Researcher: The target is a DUF6881 domain-containing protein from Komagataeibacter: MFYLKCLWKHDFGSEQPNVIYCEFDGERTELRKIELYENGQYGVATGTVSTGDTHLADIAVPPLEAINQDPEFEAREITAAEFEGIWQACQP

The starting minibinder is: MSKLKKKILKKLRKLEKLYFMKGSSVKGLIKIIRHFTKDDPDLYEELYEIIEKVLKKYGLENPDQYITHEIFKEIVDKIEEELEQ

Co-folded model of the target and the binder:
Amino acid sequence: MFYLKCLWKHDFGSEQPNVIYCEFDGERTELRKIELYENGQYGVATGTVSTGDTHLADIAVPPLEAINQDPEFEAREITAAEFEGIWQACQP
Amino acid sequence: MSKLKKKILKKLRKLEKLYFMKGSSVKGLIKIIRHFTKDDPDLYEELYEIIEKVLKKYGLENPDQYITHEIFKEIVDKIEEELEQ
Repeated sequence: MFYLKCLWKHDFGSEQPNVIYCEFDGERTELRKIELYENGQYGVATGTVSTGDTHLADIAVPPLEAINQDPEFEAREITAAEFEGIWQACQP
Repeated sequence: MSKLKKKILKKLRKLEKLYFMKGSSVKGLIKIIRHFTKDDPDLYEELYEIIEKVLKKYGLENPDQYITHEIFKEIVDKIEEELEQ
């Protein structure tokens, strides 16, 4: 199981998330996603849940190097513990 | 093509290339288009008609429905085609 955190540097304000967390498997298929907005709102997604405008993508997660080629994004690998901490904080 | 139309196409192509990061529902796409066209209602209507045609083709009538990457690409391709006349 693999985990990433991505900062998205955009000028949409609170219309789009600025921090994205993703859990994905060995085939790079997304399993869980968390989207955080600068106004403190968030969305989450699993295979069966989608809140707000947060969805699992239908395409595989590219390598971190490919994501980071775009200066609008800053992605890094994170631990399962870091992901789970944010995930639990976003549960009702 | 106008400067605004070129800016919108550039943003949509970037979103399409990064679809793994942030995909879109029907309502999410409309919010994006409205954001770019808030001062140009004629352009909003033009883009909306293009988007609606593709959405109807695939039966994407519910605002909460996820748009697959392939359909999103078709929408952007169609917008580019229509705006480049």

How does it sit?

Modeller: Every structure and binding outcome here is a computational prediction, not an assay result. On the binder's first helix, L15, L18, F20 and M21 cover a hydrophobic target surface including W8, I59, I67 and F73. Binder K14 and K22 pair with target acids, S25 hydrogen-bonds to target D53, and Y66 to target D58. The second helix rests against target F12.

Researcher: Is the binder edit Y66->K tolerated without loss of affinity?

Modeller: Yes, predicted affinity is about unchanged, and the working design keeps tyrosine. Lysine gives up the hydrogen bonds to target D58, but still touches H55 and bonds to the L56 backbone, which may compensate.

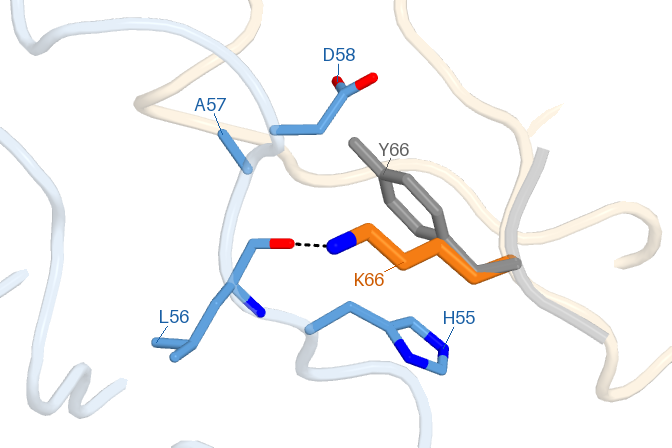
Y66->K, with the old side chain gray, the new one orange, and target H55, L56, A57 and D58 blue. Here and below, any dashes link polar atoms that lie close in one sampled model; the text follows the consensus of the predictions, so the two can differ.

Researcher: Is L18->K likely to hurt the interaction?

Modeller: No, it is predicted to help, and joins the working design. Lysine keeps leucine's contact with target F73 and adds salt bridges to D70 and E72, though binder K14 loses its bridge to D70. A charged tip plausibly suits this acidic rim.

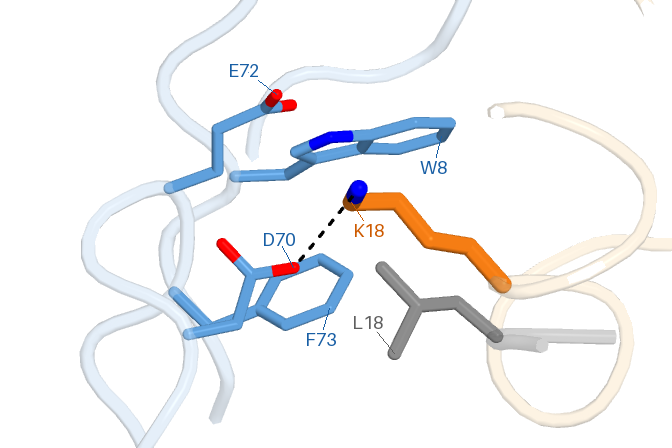
L18->K beside target W8, D70, E72 and F73.

Researcher: Does F20->L help or hurt?

Modeller: It hurts predicted binding, so F20 stays. The ring lies against target I59, P62, I67 and F73; leucine retains only P62 of these, shifting toward E30 and V61. Binder K18 also loses its salt bridges. The smaller side chain probably fills this site less well.

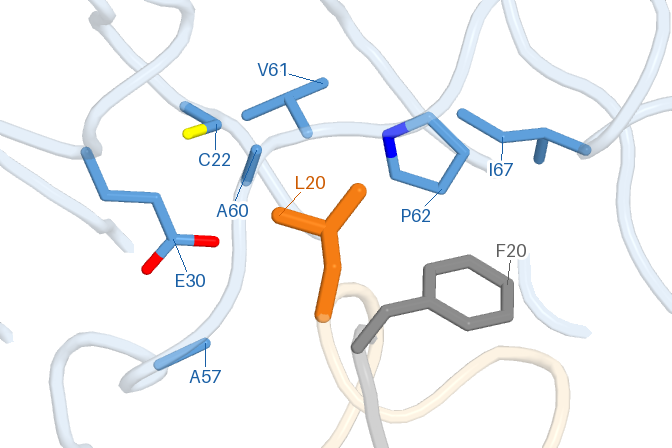
F20->L among target E30, V61, P62 and I67.

Researcher: Is Y19->K + Y66->K favourable?

Modeller: No, it is computed to be strongly unfavourable and is dropped. Binder position 19 only grazes the target either way, while K66 again forfeits the bonds to target D58. This step doesn't separate the edits, and the contacts hardly explain so large a loss.

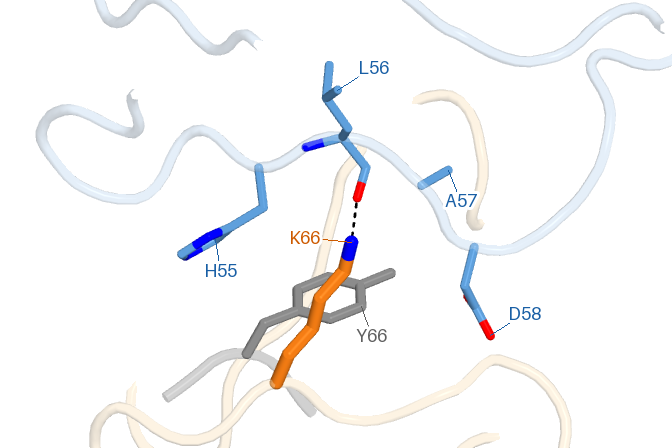
Y66->K beside target H55, L56, A57 and D58.

Researcher: Is G28->N tolerated?

Modeller: Yes, and predicted affinity even improves, so it is carried forward. Glycine, in the second helix, scarcely reaches target D53. Asparagine rests against it and hydrogen-bonds to target Q16, while binder I32 and H35 settle onto target F12. These gains seem to outweigh lost contacts from binder L15 and K31.

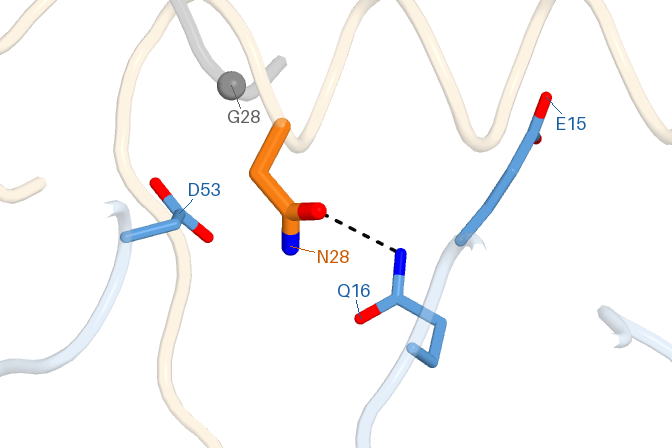
G28->N near target E15, Q16 and D53.

Researcher: Is S25->A likely to weaken binding?

Modeller: Yes, the predicted loss is large, and serine stays. Alanine touches target H55 but cannot hydrogen-bond to D53, suggesting that the hydroxyl matters in this binder loop.

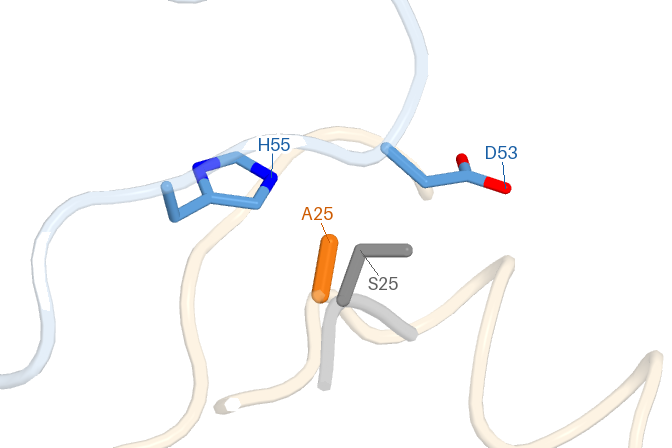
S25->A beside target D53 and H55.

Researcher: Does K11->Y + M21->I help or hurt?

Modeller: It helps modelled binding, and both enter the working design. Binder K11 has no steady partner, whereas tyrosine lies against target F12 and hydrogen-bonds to E72. Isoleucine keeps methionine's contacts with target C6, I20 and F73 but loses I67. Binder K18 also gains bonds to the target backbone at A66 and I67. Neither edit can be credited alone.

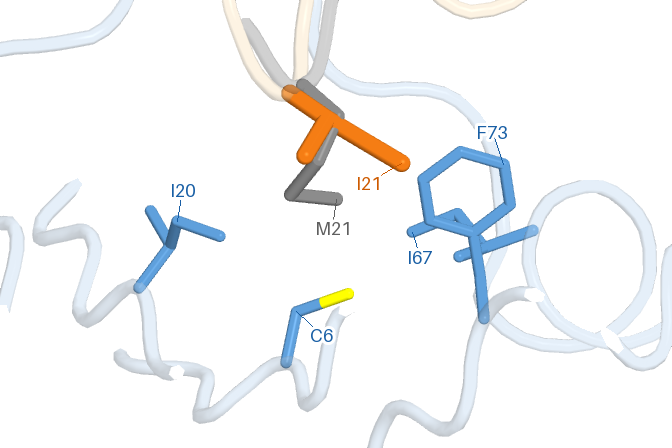
M21->I among target C6, I20, I67 and F73.

Researcher: Is S25->A + Q65->E a favourable change?

Modeller: No, the prediction is unfavourable, and neither is kept. Alanine again removes the hydrogen bond to target D53, and binder K22 loses its salt bridge there. Binder position 65 has no lasting target contact in either form.

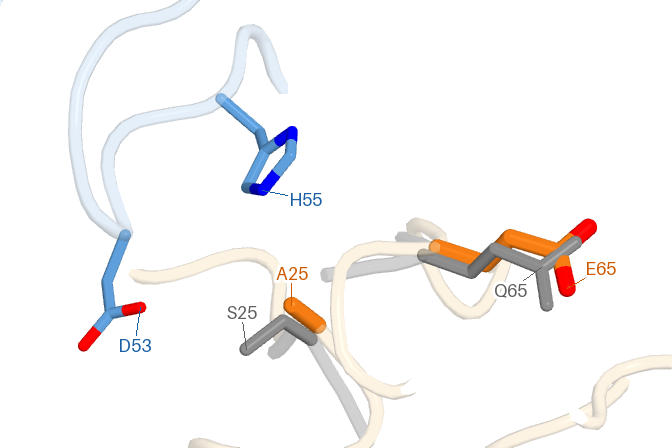
S25->A + Q65->E with target D53 and H55.

Researcher: Can the binder take G23->S without losing affinity?

Modeller: Yes, expected affinity is about the same, and glycine stays. Serine gives this uninvolved loop position a bond to the target's H55 backbone and contact with A57, so added contacts need not bring a gain.

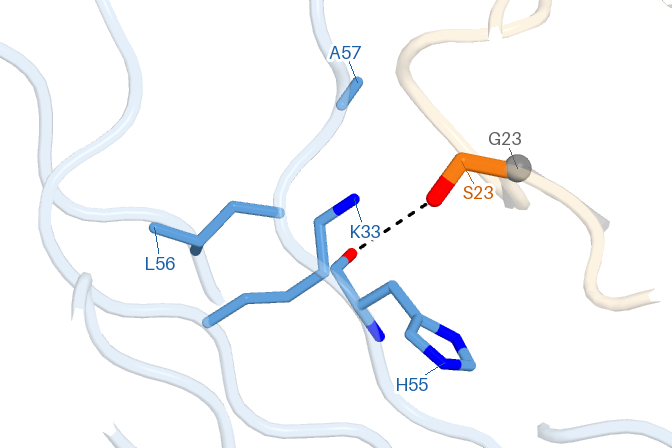
G23->S near target K33, H55, L56 and A57.

Researcher: Would D64->S + Y66->K hurt the interaction?

Modeller: Yes, it is predicted to hurt badly and is discarded. Binder position 64 only brushes target H55 before and after. K66 loses the bonds to target D58, binder F20 leaves target I59, and binder K22 loses its bridge to target D53. Either edit could contribute.

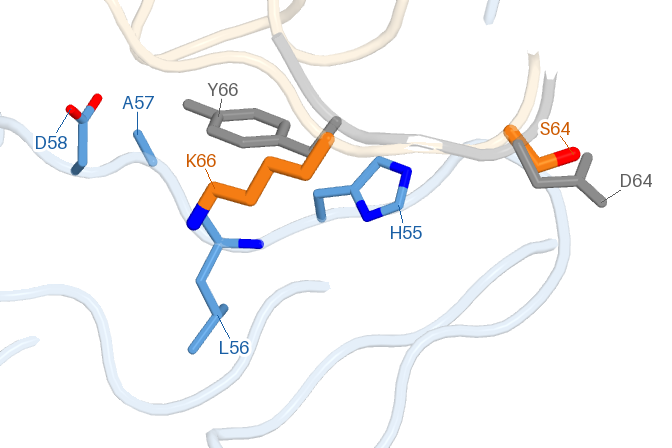
D64->S + Y66->K beside target H55, L56, A57 and D58.

Researcher: Does K18->L + Y66->E help or hurt?

Modeller: It hurts computed binding, so the working design stands. Leucine touches target I67 and F73 but cannot make lysine's bonds to the backbone. Glutamate bonds to target H55 but abandons D58, perhaps through repulsion between the acids.

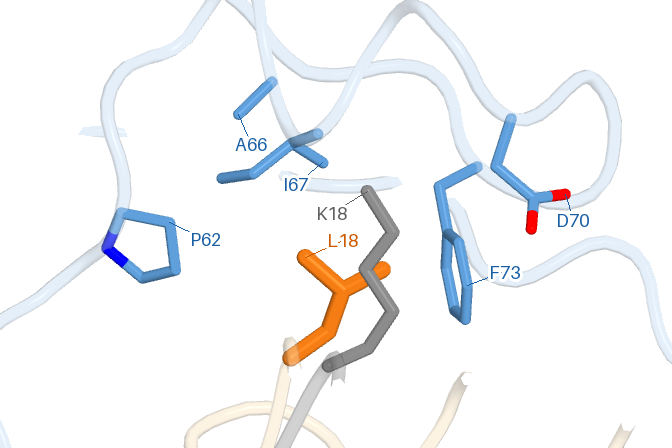
K18->L among target A66, I67, D70 and F73.

Researcher: Is K14->R favourable for binding?

Modeller: No, it is predicted to be very unfavourable, and lysine stays. Arginine keeps the salt bridges to target D70 and E72 but loses the packing against D70 and F73, while binder K18 loses its bond to target I67. Shape appears to matter here beyond charge.

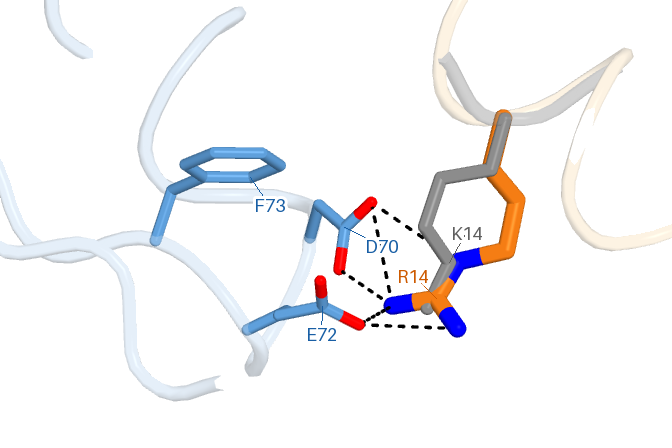
K14->R beside target D70, E72 and F73.

Researcher: Is Y66->K alone tolerated in the present working design?

Modeller: No, predicted affinity falls, so tyrosine remains. The local trade of target D58 for L56 matches the first step, but now binder K22 loses its salt bridge and S25 its hydrogen bond to target D53. Binder K27 and K31 pair with that acid instead, and binder D64 brings a like charge close. An edit's cost evidently can depend on its surroundings.

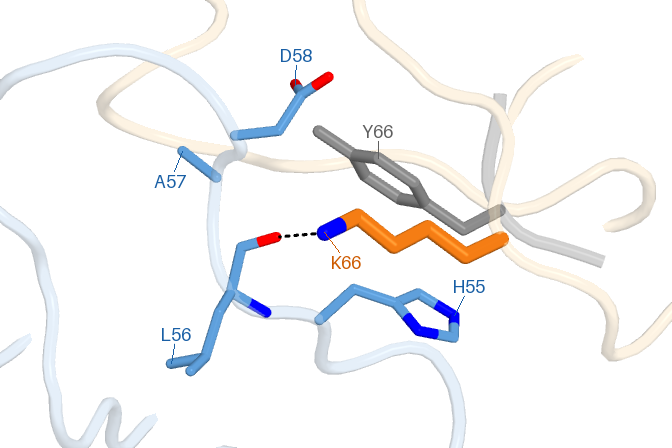
Y66->K with target H55, L56, A57 and D58.

Researcher: Is N28->R + Y66->L likely to do harm?

Modeller: Yes, modelled binding is far weaker, and both are dropped. Arginine exchanges the bond to target Q16 for salt bridges to E35 and D53 and a bond to Y37. Leucine keeps target H55 but loses D58, and binder L15 and F20 lose target W8 and I59, respectively. The new polar contacts apparently cannot offset this, though arginine is not assessed alone.

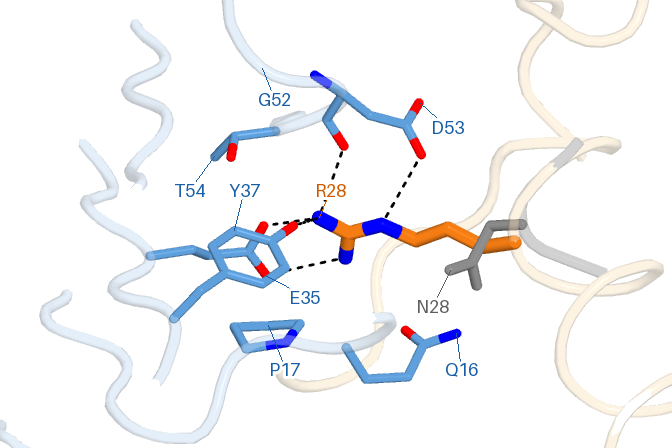
N28->R among target Q16, E35, Y37 and D53.

Researcher: Does Y11->F + K18->L help or hurt?

Modeller: Neither, by prediction, so the working design is unchanged. Phenylalanine loses target E72 but keeps F12 and adds W8. Leucine keeps target F73 without the backbone bonds. Extra hydrophobic contact may balance the lost hydrogen bonds.

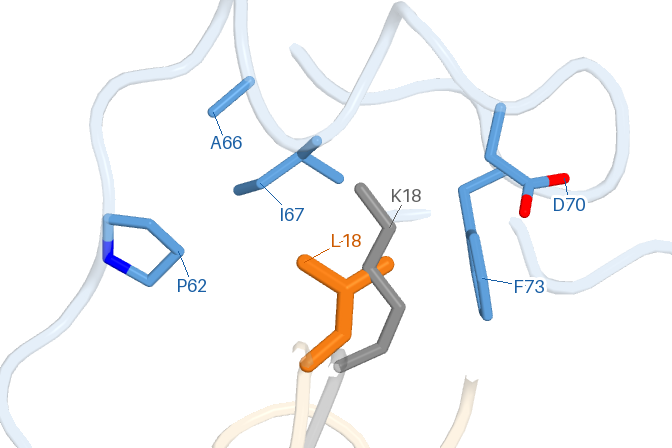
K18->L near target A66, I67, D70 and F73.

Researcher: Is K27->S a favourable edit?

Modeller: No, it is computed to be unfavourable and is not kept. Serine, in the second helix, hydrogen-bonds to target D53 where lysine rests against it. However, binder K22 loses its bridge to D53 and binder I21 slips off target I20, which may explain the cost.

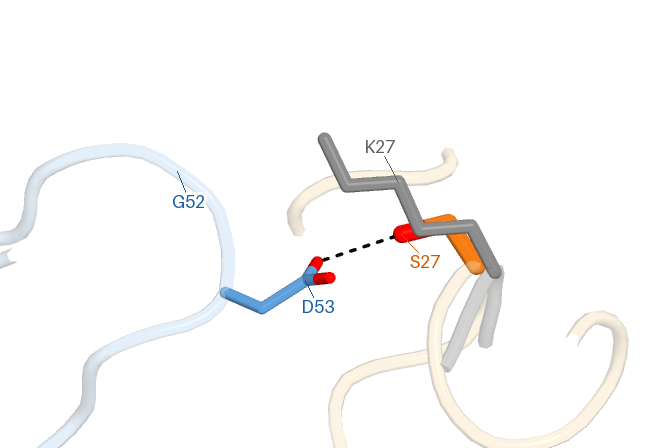
K27->S beside target G52 and D53.

Researcher: Which design comes out best?

Modeller: The one carrying K11->Y + L18->K + M21->I + G28->N, predicted to bind far better than the start, with a confidently modelled interface: MSKLKKKILKYLRKLEKKYFIKGSSVKNLIKIIRHFTKDDPDLYEELYEIIEKVLKKYGLENPDQYITHEIFKEIVDKIEEELEQ

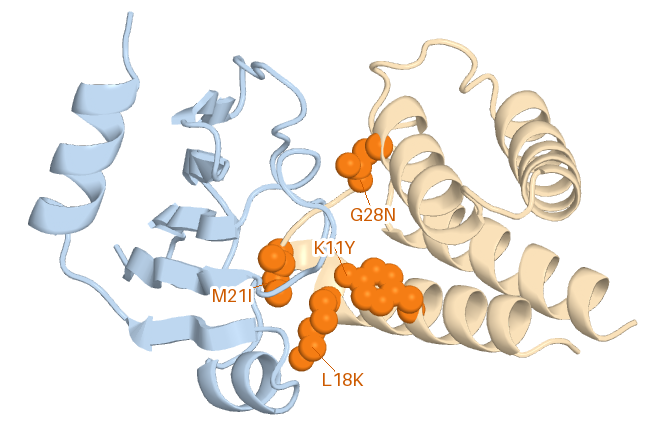
The final complex, with the target pale blue, the binder pale orange and side chains that differ from the start as orange spheres.

Researcher: What does this target want from a binder?

Modeller: The predictions favour a hydrophobic centre on the first helix, with F20 against target I59, P62 and I67, and I21 against target C6, I20 and F73. At the acidic rim they favour lysines at binder positions 14 and 18, alongside an aromatic residue at 11, although leucine at 18 does about as well when paired with phenylalanine at 11.

They also favour specific polar partners: binder K22 and S25 with target D53, binder N28 with target Q16, and binder Y66 with target D58. Every variant that loses the K22 salt bridge to D53 fares worse, and no variant replacing Y66 improves. The predictions argue against leucine at binder position 20, alanine at 25, serine at 27 and even the conservative arginine at 14, and against gaining new contacts at the expense of these anchors.